Mutating a nanobody against the MIF-like protein mif-2

The target is the MIF-like protein mif-2 from Strongyloidea, named by orthology to a C. elegans protein.

Target sequence, possibly a single domain: MNKPKSRILIEVYAGQRMTHGGSRNPVVAFKIESIGSLSAEDNIRHTEKITHLCQEVFHVPKDKVVISYFDMKPIHVGFNGTTVAAATL

Starting nanobody, numbered sequentially along the chain: QVQLQESGGGLVQAGGSLRLSCAASGRIPILVFMAWFRQTPGKEREFVAAIFWSRGSTLYADSVKGRLTISRGNAKNTVSLQMNVLKPDDTAVYYCAANVFQDGDFPLYWGQGTQVTVSS

Co-folded model of the target and the binder:
């Protein structure tokens, strides 16, 4: 059995609506945590693809899709009883 | 890759109920959402409902709110669509879809579809 070498977590919050009076709430919010794969260039590409998908599939306009990226260090991620940093020795 | 298999379609009288199921198998990357679409001949495939895998958040097309419910199924990587108070207008091929994160991309995989026919 092959264990994943990178740790990526994608959390999605859907169904929120913009409040009246000019306030904005996203209809779909993504929280993406990963060790790597979240460079500045990566995040631009991810944002373009996720936003396009939401618009095409769900008909959610681009200003109602929000994505937060969290680029994690191996020492900050625990899995299987140890840190990712310790497991890669 | 990801293979999707729908089940539970069939013929039902107006006002009746059906429960569709879809199972994802194969090598499954990080699952972002599973969803149902439907299509009538000569029309574009339309979104019905989605469930996001991380928290179970859901989205519905306005045309089905209150009548159709998407949920995770009992088996791993399975989604269900509970369809209540069915109308002839709900007659369509229902497709399961899965969105994953794979190799820096967010591809959408499709099942073969299952026919739902609602008679008056």
């Amino acid at each position: 059995m092959n264990k994943p070498k990178s740790r990526i977590l994608i959390e999605v919050y859907a169904g929120q609506r913009m409040t009246h009076g000019g306030s904005r709430n996203p209809v779909v919010a993504f929280k993406i945590e990963s060790i790597g794969s979240l460079s500045a260039e990566d995040n631009i590409r991810h944002t373009e693809k996720i936003t396009h998908l939401c618009q095409e599939v769900f008909h959610v306009p681009k200003d109602k899709v929000v994505i937060s990226y969290f680029d994690m260090k191996p020492i900050h991620v625990g899995f299987n009883g140890t840190t990712v940093a310790a497991a890669t020795l | 890759q990801v293979q999707l298999q729908e089940s539970g379609g069939g013929l039902v009288q107006a006002g009746g109920s059906l429960r569709l199921s879809c199972a994802a198998s194969g090598r499954i990357p990080i699952l972002v959402f599973m969803a149902w679409f439907r299509q009538t001949p000569g029309k574009e495939r339309e979104f019905v409902a989605a469930i996001f895998w991380s928290r179970g958040s859901t989205l519905y097309a306005d045309s089905v709110k209150g009548r159709l419910t998407i949920s995770r199924g009992n088996a791993k990587n399975t989604v269900s669509l509970q369809m209540n108070v069915l109308k002839p207008d709900d007659t369509a091929v229902y497709y399961c879809a899965a969105n994953v994160f794979q190799d820096g991309d967010f591809p959408l995989y499709w099942g073969q579809g299952t026919q739902v026919t609602v008679s008056s």

All structures here are computed, and every statement about binding comes from a prediction rather than a measurement.

The first candidate carries V32D in the nanobody's CDR1, and it ranks far lower than the starting design. The valine only grazes the target's I10, V12 and F30, yet with aspartate the complex has no reliable modelled pose. A charge beside three nonpolar side chains is probably costly, though contacts this light do not explain so large a drop.

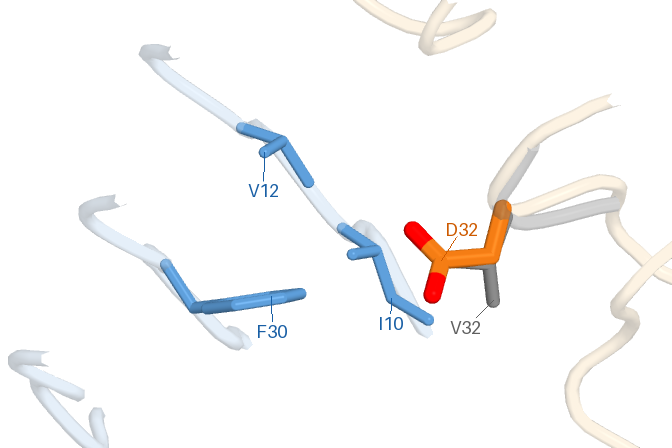
V32D beside target I10, V12 and F30, with the old side chain in gray, the new one in orange and the target's residues in blue. Dashes in these pictures mark polar contacts in a single prediction; only those that persist from model to model count as bonds in the text.

V32N puts a neutral amide at the same position, and predicted binding is much weaker. Again the model cannot place the nanobody with confidence, so charge alone cannot be the problem. Valine may fill a small nonpolar space or hold CDR1 in shape in a way that neither polar residue can.

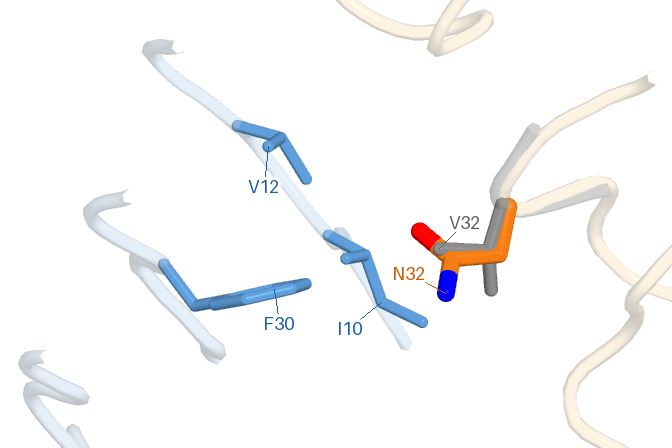
V32N with target I10, V12 and F30.

With I30G, also in CDR1, the modelled interaction gets weaker. Isoleucine rests against the target's I8, whereas glycine merely brushes I10, and the hydrogen bond from the nanobody's S57 to the backbone of target V12 disappears. Removing the side chain likely costs nonpolar contact with this strand and may loosen the loop.

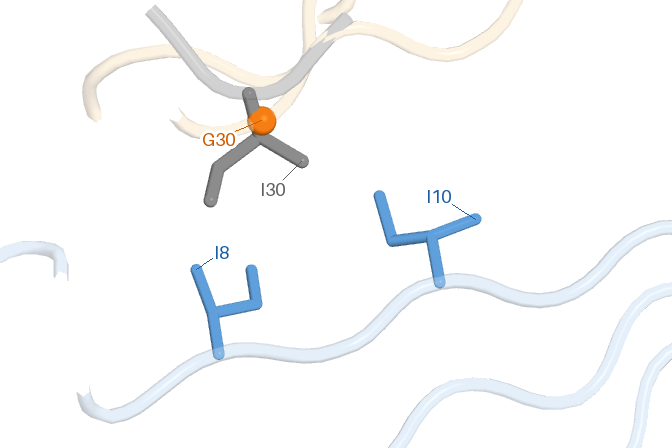
I30G with target I8 and I10.

F101L, in CDR3, is disfavored by the calculation. Phenylalanine spans the target's strand residues I8 and I10 and its helix residue H46. Leucine keeps both isoleucines but loses the histidine, which suggests that the ring's reach is needed to bridge strand and helix.

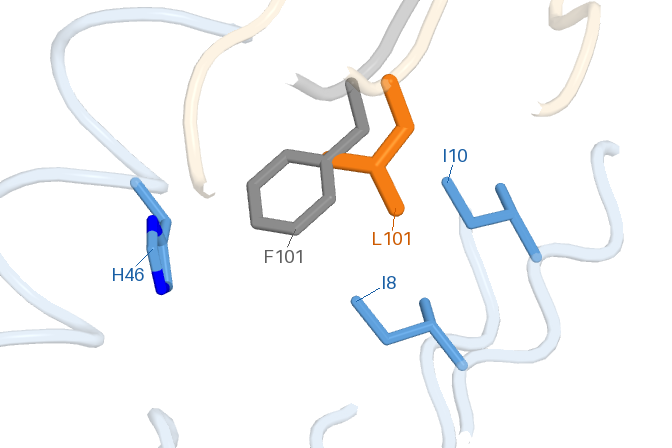
F101L with target I8, I10 and H46.

The next candidate has F52V in CDR2, and it ranks far lower. The phenylalanine lies against the target's V12, A14 and F58, and with valine no dependable pose emerges. Valine is nonpolar too, but it is probably too short to cover this patch.

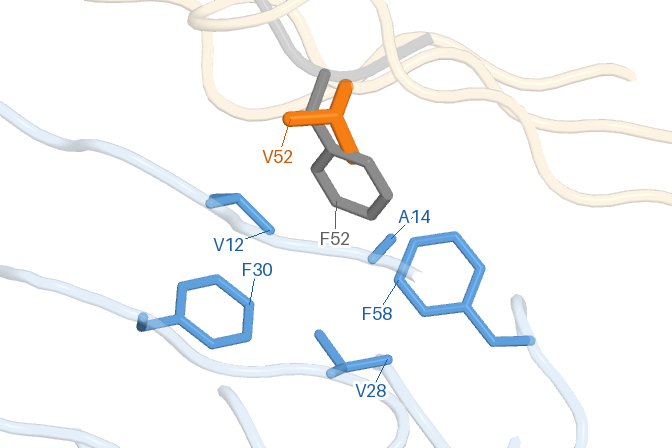
F52V with target V12, A14, V28, F30 and F58.

Predicted binding is weaker with L108Q in CDR3. Leucine and glutamine both make only glancing contact with the target's V57, but elsewhere the nanobody's F101 loses its contact with target H46. The effect may be indirect, with leucine helping to set the shape of CDR3.

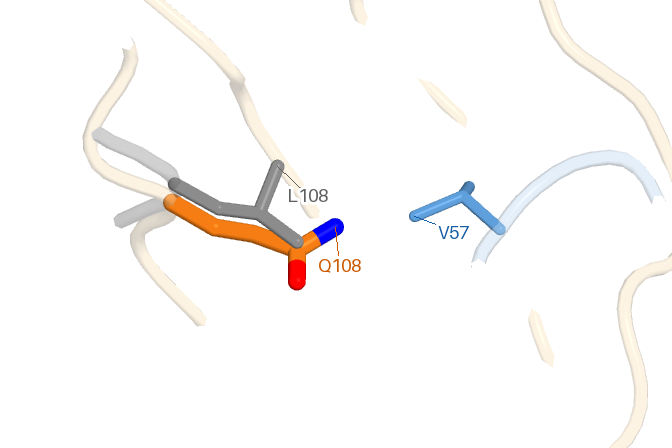
L108Q with target V57.

For N99W, in CDR3, the modelled interaction gets stronger. Asparagine hardly reaches the target's L53, while tryptophan presses against F30 on a strand and I50 and L53 on the helix. The large ring appears to fill a hydrophobic space that was left open. The nanobody's F106 also gains contact with target K49, although its D105 stops packing against that lysine and its S57 loses the hydrogen bond to target V12. N99W is carried forward into the working design.

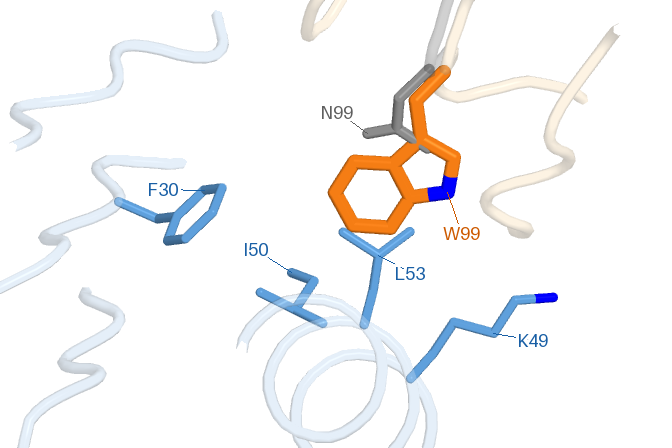
N99W with target F30, K49, I50 and L53.

Back in CDR2, F52Q is strongly disfavored against the new working design. The ring's contacts with target V12, A14 and F58 give way to an uncertain pose. Glutamine is longer than valine but polar, so the two results together suggest that this site needs both bulk and a nonpolar surface.

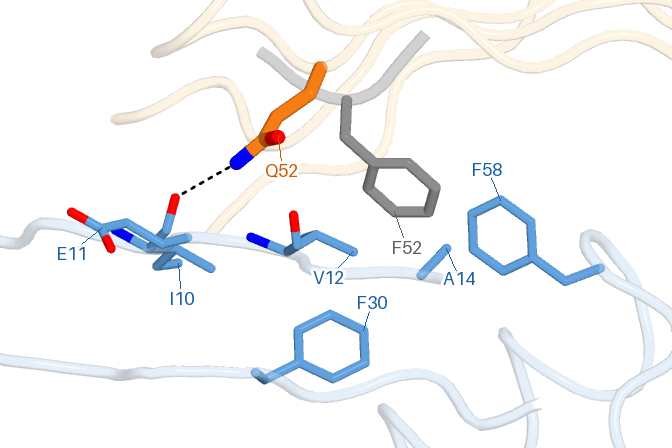
F52Q with target I10, E11, V12, A14, F30 and F58.

W99L ranks lower than the working design. Of tryptophan's three partners on the target, leucine keeps L53 and loses F30 and I50, and the nanobody's S57 also slips off target A14. Hydrophobic character alone seems insufficient when the side chain cannot reach across the space.

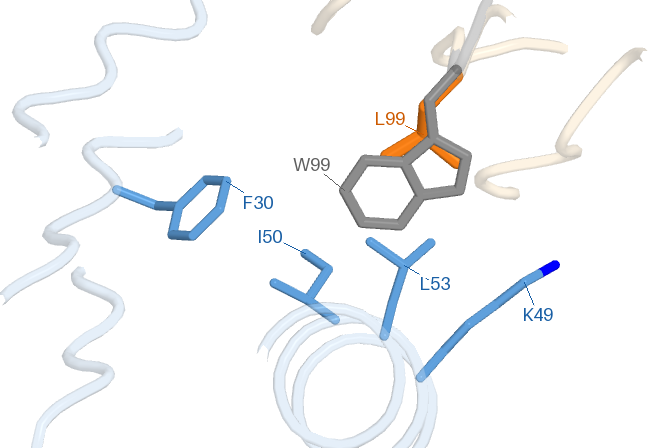
W99L with target F30, K49, I50 and L53.

The CDR1 mutation I30Y makes predicted binding stronger. In the working design, isoleucine contacts the target's I8 and I10. Tyrosine keeps both, adds L9 and forms a hydrogen bond to the backbone of I10. Either the broader coverage of the strand or the new bond could account for the gain. I30Y joins N99W in the working design.

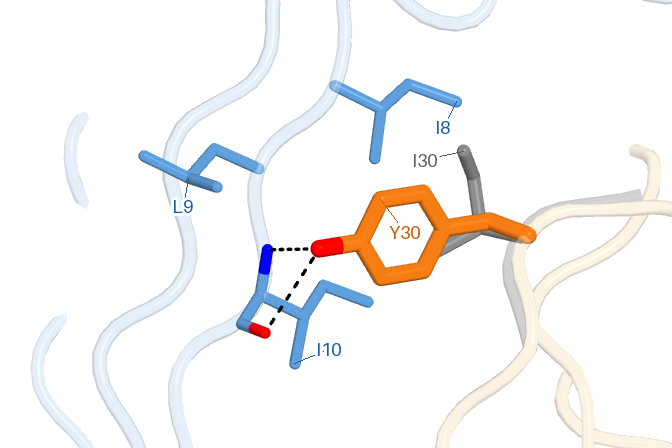
I30Y with target I8, L9 and I10.

S57D, in CDR2, is favored by the calculation. By this stage the serine makes only faint contact with the target's V12 and A14. Aspartate sits against A14 and hydrogen-bonds to its backbone. A carboxylate is a good acceptor for an exposed backbone NH, which may help secure this end of the strand. The working design now holds I30Y, S57D and N99W.

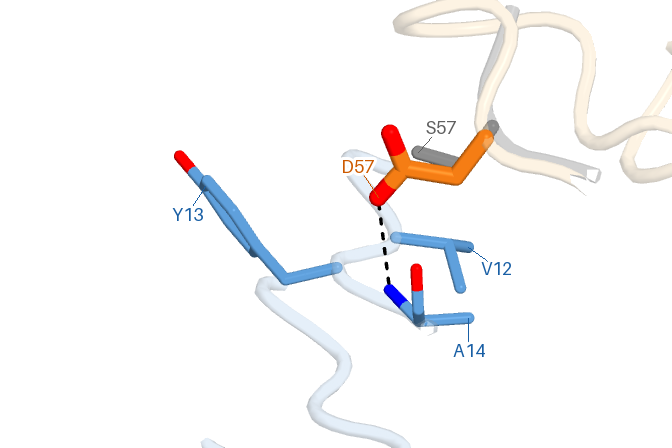
S57D with target V12, Y13 and A14.

R55H, also in CDR2, leaves predicted binding about the same. Arginine leans on the target's Y13. Histidine keeps that contact, adds a hydrogen bond to Y13 and touches E11, while the nanobody's V32 settles against target I10. The extra contacts bring no clear benefit, perhaps because a hydrogen bond at an exposed site merely replaces one to water. R55 stays.

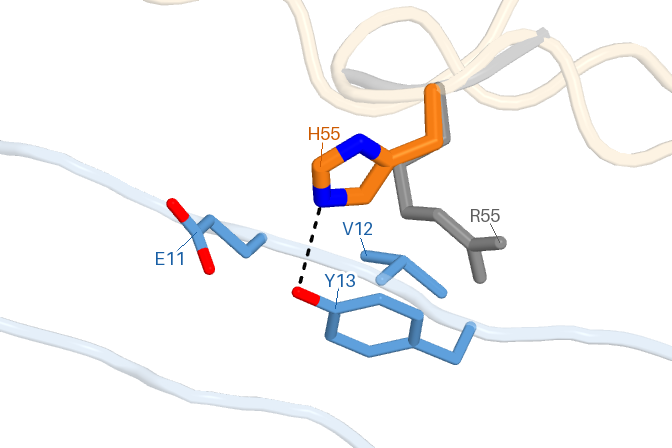
R55H with target E11, V12 and Y13.

With W53E in the same loop, the ranking hardly moves. Neither tryptophan nor glutamate holds a lasting contact with the target, which likely explains why such a drastic change in chemistry is tolerated. The mutation is not kept.

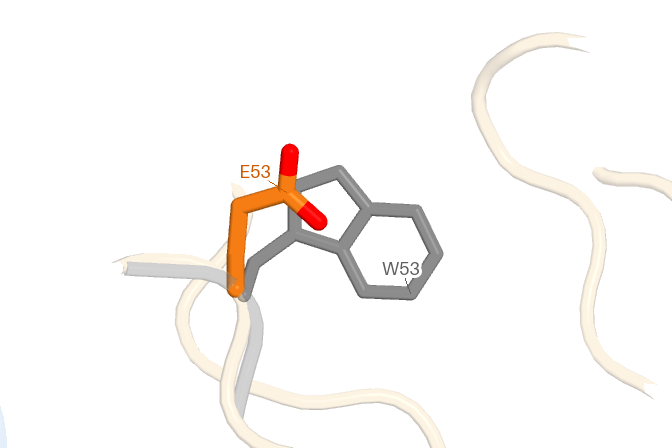
W53E, with no target residue close enough to be drawn.

The modelled interaction is essentially unchanged by the neighboring mutation S54E. Serine contacts the target's E11 and hydrogen-bonds to the backbone of V12. Glutamate gives up that bond and lies along L9, I10 and E11. Meanwhile the nanobody's R55 picks up both a hydrogen bond to the V12 backbone and contact with E11, and its V32 meets target I10. This looks like an even trade within the loop, and S54 stays.

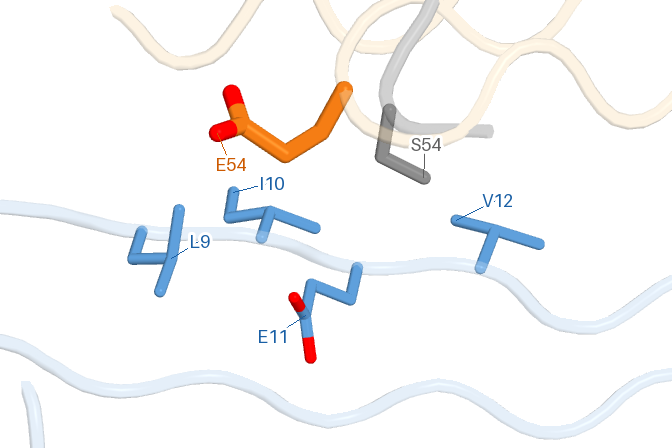
S54E with target L9, I10, E11 and V12.

Y30F removes a single hydroxyl from CDR1 and ranks about level with the working design. Phenylalanine covers the target's I8, L9 and I10 just as tyrosine does, but without the hydrogen bond to the I10 backbone. The earlier gain at this position therefore probably comes mostly from the ring. Tyrosine is retained.

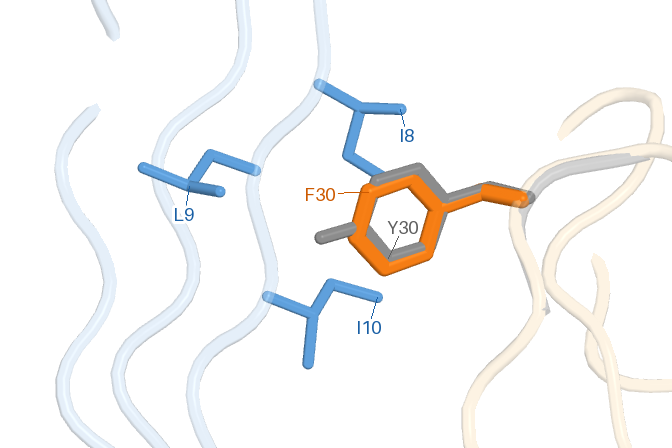
The nanobody's Y30F with target I8, L9 and I10.

Returning to CDR3, W99V makes predicted binding much weaker. Valine touches only the target's L53, leaving F30 and I50 uncovered. Other contacts go too: the nanobody's F33 loses target L53, its F47 loses target V57, and its F101 loses target S37. Valine is shorter than leucine and fares worse, consistent with an underfilled space that unsettles the surrounding interface.

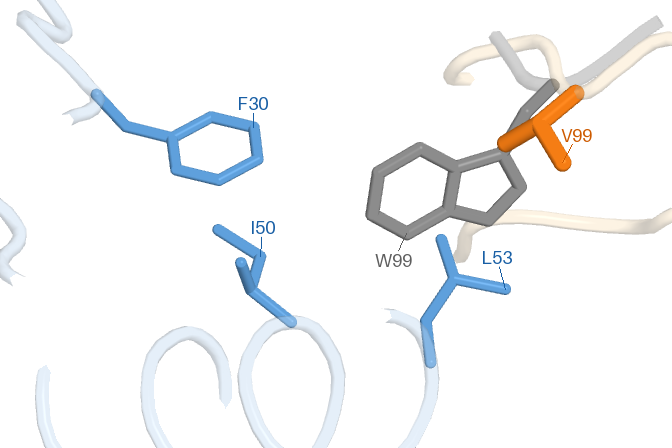
W99V with target F30, I50 and L53.

The calculation has no clear preference between W99F and the working design. Phenylalanine holds the target's I50 and L53 but not F30. Elsewhere, the nanobody's L59 and the backbone of its Y60 engage target Q16, and its D105 forms a salt bridge with target R45, while its F101 and F106 lose target S37 and K49, respectively. Set beside leucine and valine, this suggests that a large ring reaching I50 as well as L53 is what matters. W99 remains.

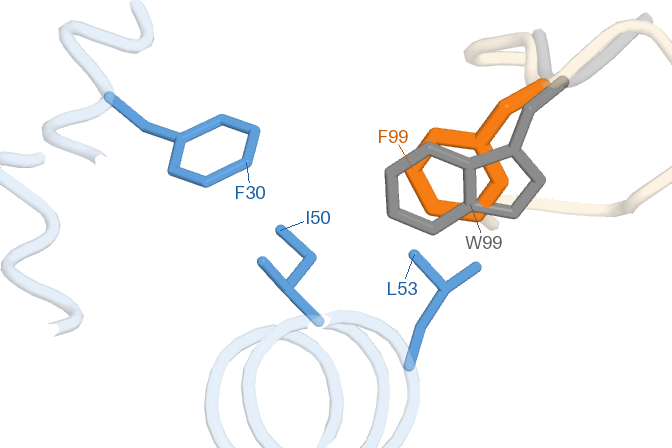
W99F with target F30, I50 and L53.

V32A, in CDR1, ranks far lower than the working design. Valine's light touch on the target's I10, V12 and F30 is replaced by no stable contact at all. Alanine is nonpolar, so polarity cannot explain all three results at this position. Valine's size and branched shape may support the loop or its neighbors, although the contacts do not establish this.

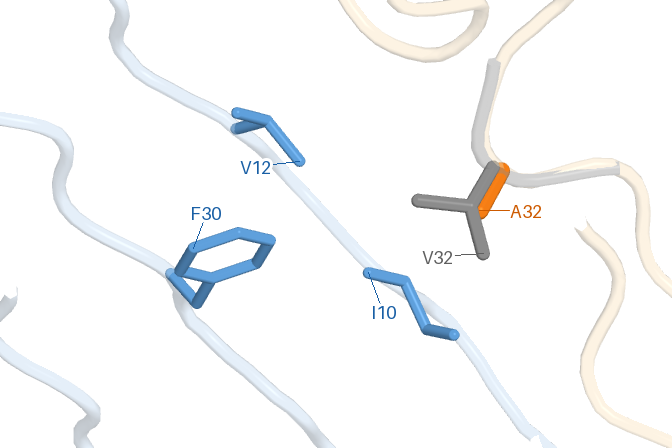
V32A with target I10, V12 and F30.

The best design overall combines I30Y, S57D and N99W. It ranks far higher than the starting nanobody, and its interface is predicted with confidence.

Final sequence: QVQLQESGGGLVQAGGSLRLSCAASGRIPYLVFMAWFRQTPGKEREFVAAIFWSRGDTLYADSVKGRLTISRGNAKNTVSLQMNVLKPDDTAVYYCAAWVFQDGDFPLYWGQGTQVTVSS

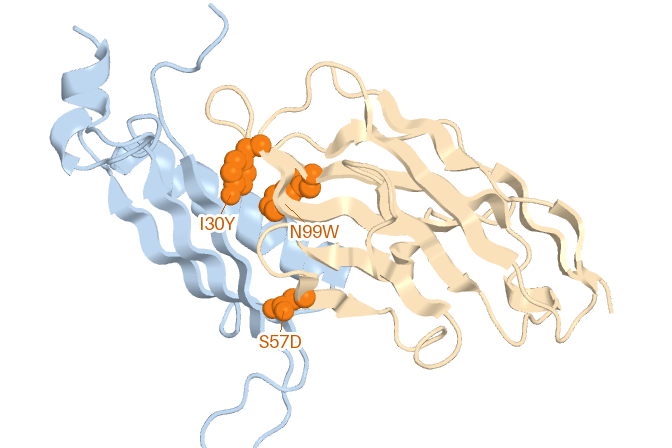
The whole final complex, with the target in pale blue, the nanobody in pale orange and the side chains that differ from the start as orange spheres.

Against this target, the predictions favor aromatic side chains spread over the nonpolar surface between its strands and helices. Nanobody position 99 does best with tryptophan or phenylalanine against target I50 and L53, and position 30 with tyrosine or phenylalanine along target I8, L9 and I10. The nanobody's F52 covers target V12, A14 and F58, and its F101 links target I8 and I10 to H46. Its F33, F37, F47, A50, L59 and F106 complete the nonpolar face in the model, though no candidate tests them.

Around that core, the calculation favors aspartate at nanobody position 57, bonded to the backbone of target A14. The final model also has an untested salt bridge from the nanobody's D105 to target K49. Nanobody positions 53, 54 and 55 each accept the one substitution tried, with no clear predicted gain.

The predictions argue against smaller or polar replacements for the nanobody's F52, aliphatic side chains such as leucine at 99 or 101, and glycine at 30. They also favor keeping its V32 and L108, which make little contact with the target yet lose predicted binding with every replacement tried.